# A minibinder against a bacterial acyltransferase

The starting design is a 94-residue minibinder that lays a helix, a loop and a strand against an acyltransferase from Gammaproteobacteria.

Target: MKYIFRAKLGKCTIHRNVKLFSPWKLQVGDGSNIQMDSFIDCRGGVIIGNNVDITLGIKIISEYHDIQSSTYVTISSPVKIEDYCVIGSFAIILPGVTLREGTVIGSGSVVTKSTDEYSLYCGSPAIFKKSRSRKLIYHPYYKRPFH

Starting design: GSLEEALEELSKYFNIEVEEEEENVKVKVEPKPSVVGGKWLIIFTRQLGRPPKSLGEDPHPIVEVDDNVITVPRAFFEEGMVRARDEILEWLSQ

Here is the predicted structure of the unmutated complex.
Amino acid sequence: MKYIFRAKLGKCTIHRNVKLFSPWKLQVGDGSNIQMDSFIDCRGGVIIGNNVDITLGIKIISEYHDIQSSTYVTISSPVKIEDYCVIGSFAIILPGVTLREGTVIGSGSVVTKSTDEYSLYCGSPAIFKKSRSRKLIYHPYYKRPFH
Amino acid sequence: GSLEEALEELSKYFNIEVEEEEENVKVKVEPKPSVVGGKWLIIFTRQLGRPPKSLGEDPHPIVEVDDNVITVPRAFFEEGMVRARDEILEWLSQ
């Protein structure tokens, strides 16, 4: 019995005026979106999971230059944004950061370190503020068929 | 050729318009009603924004996405479209 499923929900989208370096190194899961005016540097790899809400004007950076190197070498450090994360408008995610499942990043924050699950982080640098309810916004769909 | 075959196969599922500019190509993609979900936009963006093998991996121009219009360097277009067709067809077969 293998059919099934639609309306499901694998809606992924990129909105207006989004700029990407090396988008072929980008992965985006079902139900996620990238809102307008965002910039994503995928050169070090960027993985965005399912049901991630990336809002207006965010920046994701996956490479930087080593200022301690006499040759100013480029260092690639992937960014991973796990399922159900919400990234507030104009936030900046630095190389090597993992936003663990359910993380909320407050608008205008600069995220320098990986986060804990289901937690709100805010500020520059972003720091833990409080736990997020694991009862996320009820998804109007549930797993289903046709196919 | 391969580009023509890719466009023919994709035309079953998408309306695709191509506008060539001096250094870039704008690719407008509109799904036909049978296509469900938005993953096609990510797929086209990934593959059209990938350098052709002849250029290696060093050219990293900025790829712009404006709703359903993807702007990529002219040199990326042919191979990118062939790659996009492959991934689109795989995605639709799931």

The binder's second helix covers target I14, P23 and V28, and the following loop meets target W24. Its third strand pairs backbone to backbone with target N17, V18 and L20.

All complexes here are models, so structures and outcomes alike are computed rather than measured. Mutations are made in the binder, always on the running best, which is initially the starting design.

## 1. E20V/K39R

Binder E20, in the first strand, has no lasting target contact, while helix residue K39 forms a salt bridge with target D30. What does E20V/K39R do?

Prediction: Predicted affinity is about the same, and neither mutation is kept. V20 stays out of the interface, and arginine preserves the charge pair.

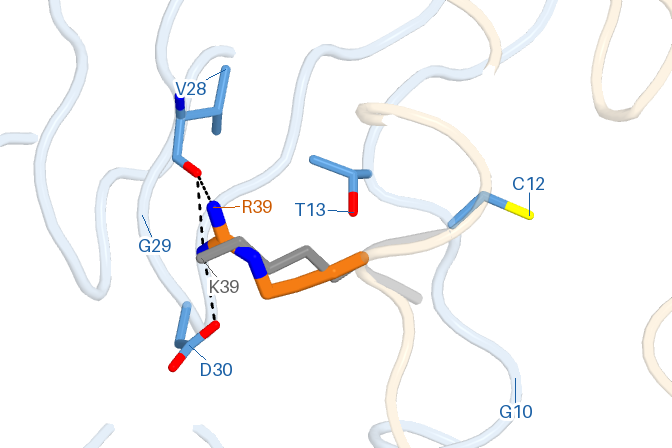
K39R near target V28 and D30, with the old side chain gray, the new one orange and target residues blue. The close-ups each come from a single predicted structure, whose polar contacts are dashed; the text follows the consensus of the predictions, so the two can differ.

## 2. D67E

Binder D67, just past the third strand, rests against target R16. Does the longer acid of D67E matter?

Prediction: The design ranks about level and is not kept. E67 gains a salt bridge to target R16 and a backbone hydrogen bond to H15, perhaps offset by binder R46 losing its bond to the target W24 backbone.

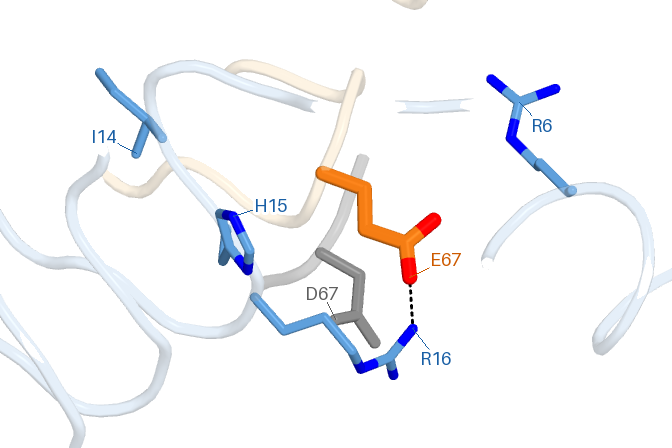
D67E beside target H15 and R16.

## 3. G49Q/H60M

Binder G49 ends the helix, grazing target P23 and W24. Loop residue H60 hydrogen-bonds to target S22 and touches R43. How does G49Q/H60M fare?

Prediction: It is predicted to bind far worse. The model finds no reliable placement, so contacts cannot explain why. Glycine may allow a backbone turn that the helix end needs.

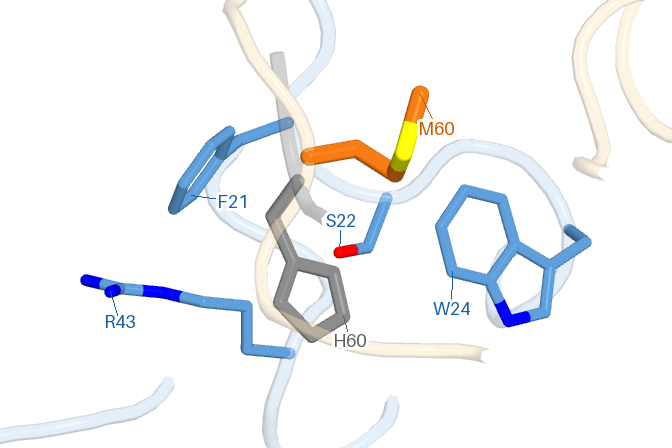
H60M among target S22, W24 and R43.

## 4. G38A/R50M

In the loops flanking the helix, binder G38 brushes target K11 and binder R50 lies against target W24. What follows from G38A/R50M?

Prediction: Predicted affinity decreases. A38 makes only glancing contacts, and M50 still meets target W24. The cost may lie elsewhere: binder R46 loses its bond to the W24 backbone, and binder H60 leaves target R43.

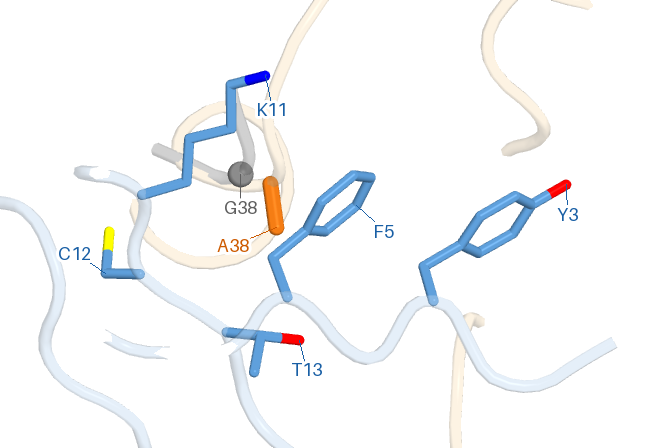
G38A near target K11, C12 and T13.

## 5. K39Q/G49K

Binder K39 pairs with target D30, and binder G49 sits by target P23 and W24. What if K39Q/G49K moves the positive charge along the helix?

Prediction: This design ranks far lower, with no dependable bound structure. Both designs replacing G49 fare badly, which suggests glycine matters there, though neither isolates it.

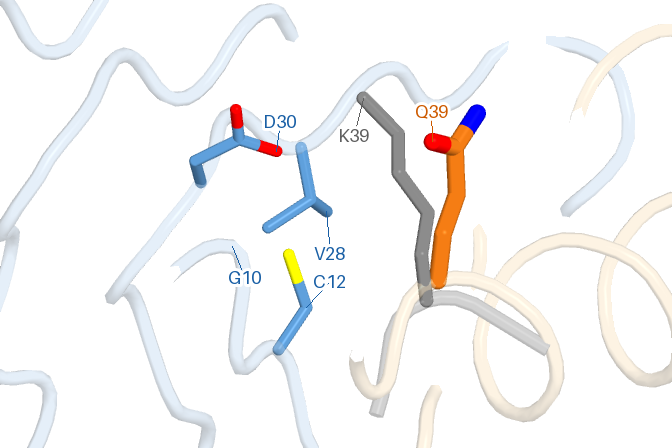
K39Q laid onto the earlier design's pose, near target C12 and D30.

## 6. R50M/H60N

Binder R50 contacts target W24, while binder H60 reaches target S22 and R43. Where does R50M/H60N land?

Prediction: It roughly ties with the starting design, which remains the running best. Both new residues touch target W24, and N60 hydrogen-bonds to the side chain and backbone of target S22, apparently an even trade.

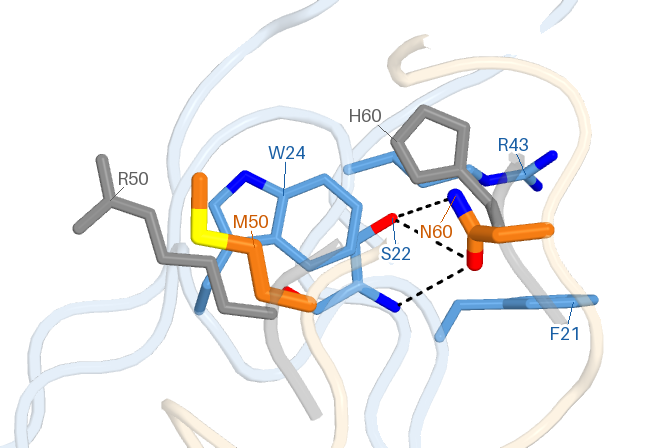
R50M/H60N around target S22, W24 and R43.

## 7. P61K

Binder P61, in the loop before the third strand, only skims target L20 and F21. What does P61K change?

Prediction: Predicted affinity increases, and this becomes the running best. K61 hardly engages the target either, but binder D58 gains a hydrogen bond to target S22. Removing proline's rigid ring may let the loop settle differently.

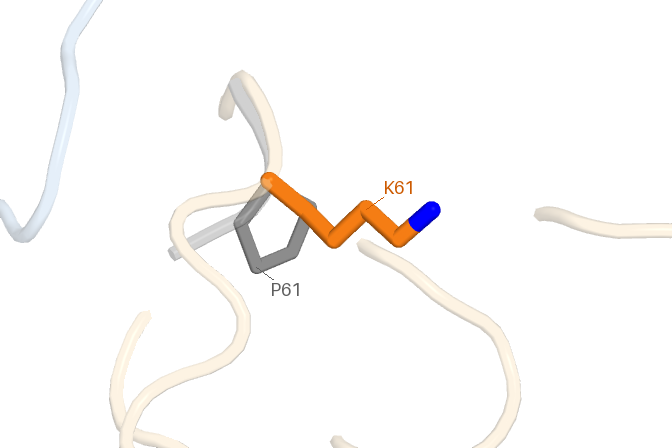
P61K, with no target residue close enough to draw.

## 8. K39R

Binder K39 still forms its salt bridge with target D30. How does K39R behave alongside K61?

Prediction: It comes out behind in the prediction. The bridge survives, but binder D58 releases target S22 and binder D67 slips off target R16. These losses may outweigh new contacts with target T13 and H15.

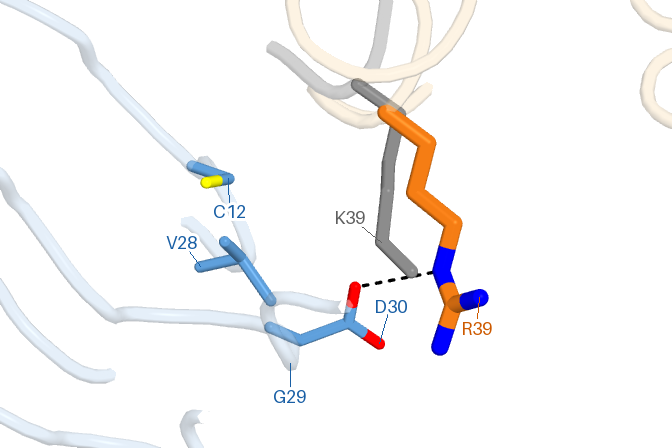
K39R near target C12, V28 and D30.

## 9. L41F

Binder L41, on the helix, leans on target I14. What happens with the aromatic ring of L41F?

Prediction: The design is expected to be a weaker binder. F41 still meets I14, but binder T45 loses that contact and binder K39 loses its salt bridge. The bulkier ring may displace the helix.

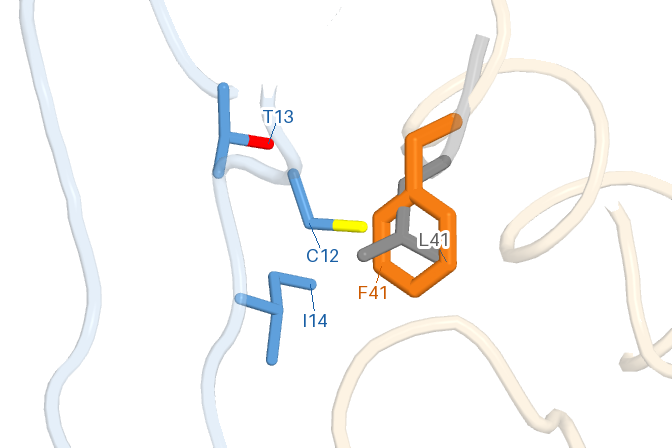
L41F beside target C12, T13 and I14.

## 10. H60Y

Binder H60 now rests against target R43. Does H60Y make a difference?

Prediction: Predicted affinity is essentially unchanged, and the running best stands. Y60 adds contact with target F21 and binder G38 bonds to the target G10 backbone, while binder D67 loses a salt bridge to target R16. The changes may cancel.

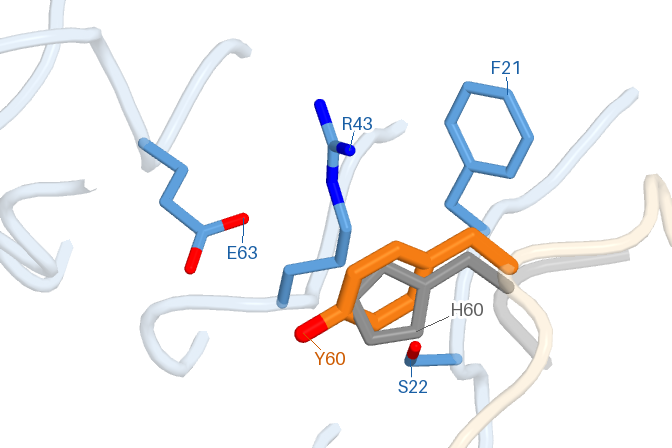
H60Y near target F21, S22 and R43.

## 11. V63A/V65A

In the pairing strand, binder V63 and V65 bond to the target backbone and touch target P23 and I14, respectively. What comes of trimming them with V63A/V65A?

Prediction: Predicted affinity decreases sharply. The alanines keep those bonds and neighbors, but contacts with target K19, S22 and R43 disappear. Backbone pairing probably needs support from the nonpolar bulk of at least one valine.

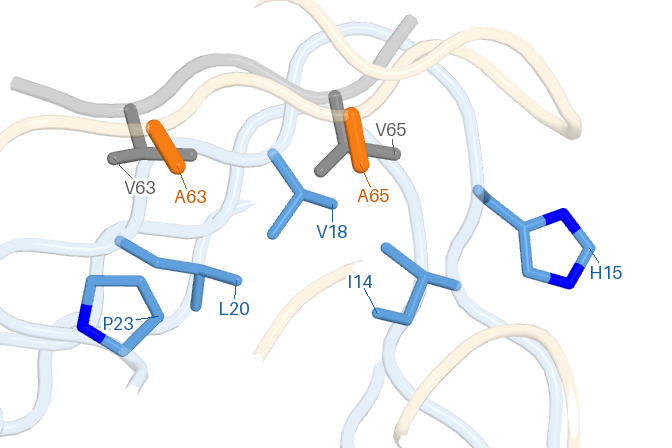
V63A/V65A facing target I14, V18, L20 and P23.

## 12. G38D/H60N

Binder G38 lightly brushes target K11 and C12, and binder H60 contacts target R43. How does G38D/H60N compare?

Prediction: It is predicted to bind better and becomes the running best. D38 hydrogen-bonds to target T13, N60 makes only faint contacts, and binder R46 no longer lies against target W24. The new bond may anchor the start of the helix, but neither mutation is tested alone.

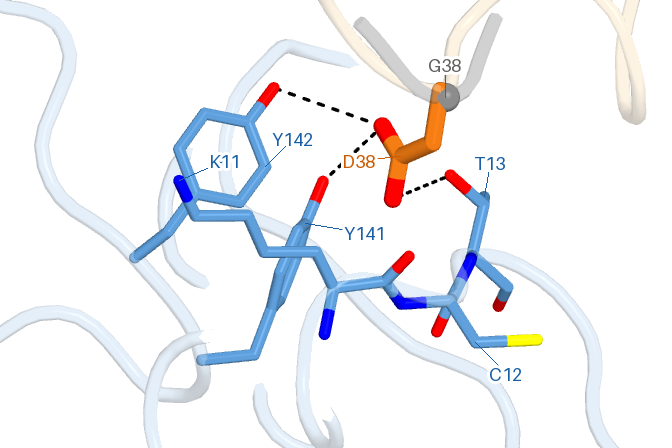
G38D near target K11, C12 and T13.

## 13. K39M/L41A

Binder K39 now only grazes target D30, while binder L41 still meets target I14. What is the effect of K39M/L41A?

Prediction: The design ranks lower. M39 finds target C12, but A41 has no lasting contact. Alanine is probably too short to cover I14, though either mutation could contribute.

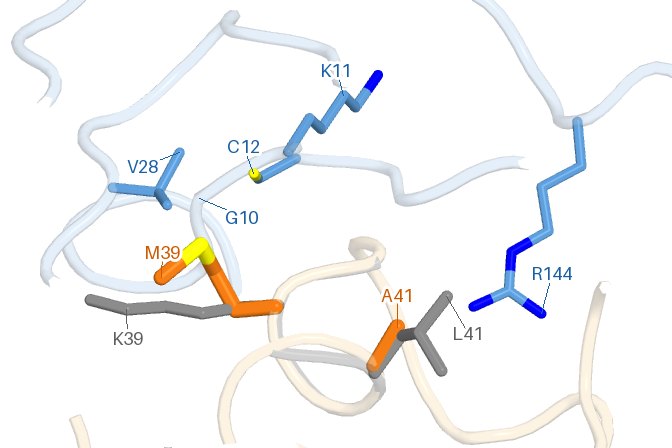
K39M/L41A near target K11 and C12, with the old binder laid onto the new pose.

## 14. L41Q

Binder L41 offers target I14 a nonpolar surface. What if L41Q puts an amide there?

Prediction: It is expected to be a much weaker binder, and its placement is too uncertain to read contacts from. One possibility is that the amide sheds water without finding hydrogen-bond partners.

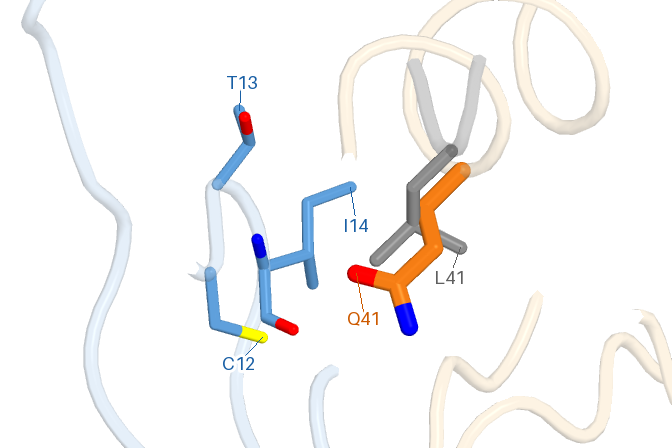
L41Q laid onto the earlier design's pose, beside target C12, T13 and I14.

## 15. K39R

Binder K39 is only marginally in contact with target D30. What does K39R do with D38 and N60 present?

Prediction: It comes out far behind in the prediction, with no trustworthy pose to explain why. The same mutation is part of a tie in design 1, so its effect seems to depend on the surrounding sequence.

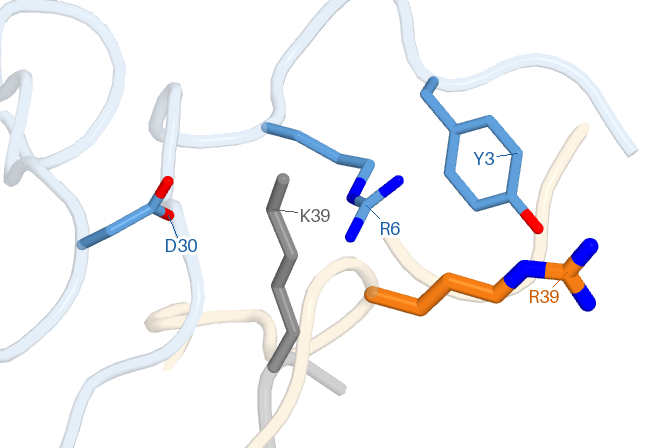
K39R with target Y3, R6 and D30.

## 16. I62M/D66H

Binder loop residue I62 lies across target K19 and F21, while strand residue D66 skirts target H15, R16 and N17. Where does I62M/D66H rank?

Prediction: It ranks far lower, and no convincing complex emerges. Branched isoleucine may brace the approach to the strand better than flexible methionine, but the two effects cannot be separated.

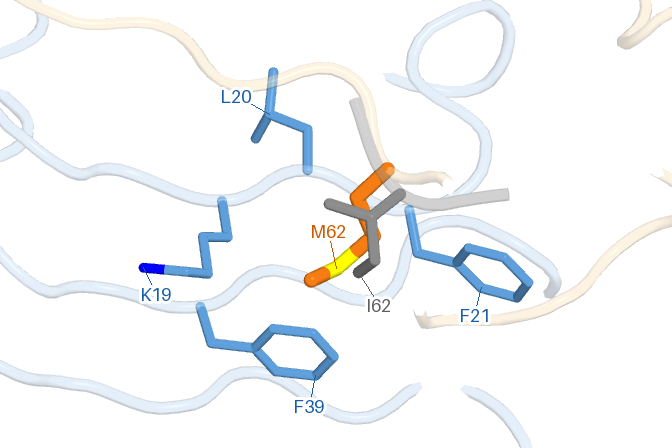
I62M near target K19, F21 and F39.

## 17. L41Q/T45V

Binder L41 touches target I14, and binder T45, a helical turn away, touches target I14 and P23. What does L41Q/T45V produce?

Prediction: Predicted affinity increases, giving a new running best. Q41 contacts target C12 and I14 and hydrogen-bonds to the backbone of T13 and I14. V45 keeps threonine's neighbors, while binder W40 reaches target C12 and binder V65 reaches target L20.

Only T45V separates this from design 14, so valine makes the difference when Q41 is present. Replacing a hydroxyl with a methyl may seat the helix on the nonpolar patch and align the amide. T45V alone is untested.

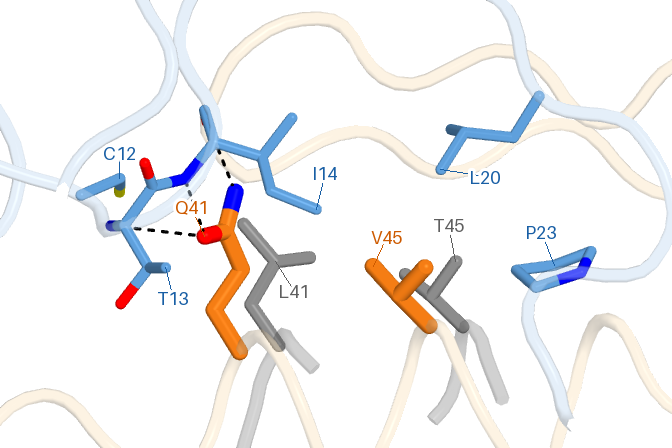
L41Q/T45V against target C12, T13, I14, L20 and P23.

## What this target wants

The overall best is design 17, which carries G38D/L41Q/T45V/H60N/P61K and is predicted to bind far better than the start.

Final design: GSLEEALEELSKYFNIEVEEEEENVKVKVEPKPSVVGDKWQIIFVRQLGRPPKSLGEDPNKIVEVDDNVITVPRAFFEEGMVRARDEILEWLSQ

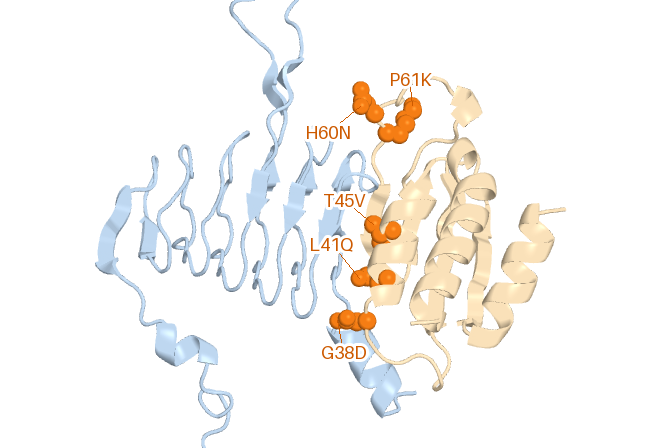
The final complex, with the target pale blue, the binder pale orange and side chains that differ from the start as orange spheres.

The predictions favor a binder strand paired with target N17, V18 and L20, supported by branched nonpolar side chains at binder positions 62, 63 and 65. On the helix, they favor V45 over target I14 and P23, together with Q41 bonding to the target backbone. Binder I42 meets target L26 and V28, and binder R46, R50 and P51 surround target W24, though of these only R50 is varied.

At the binder's edges, the predictions favor lysine at 39 facing target D30, lysine over proline at 61, and D38 together with N60. They disfavor shrinking both strand valines, arginine at 39, phenylalanine at 41, and Q41 without V45. Designs carrying A41, M62 or a replacement for G49 also rank lower, although each includes a second mutation.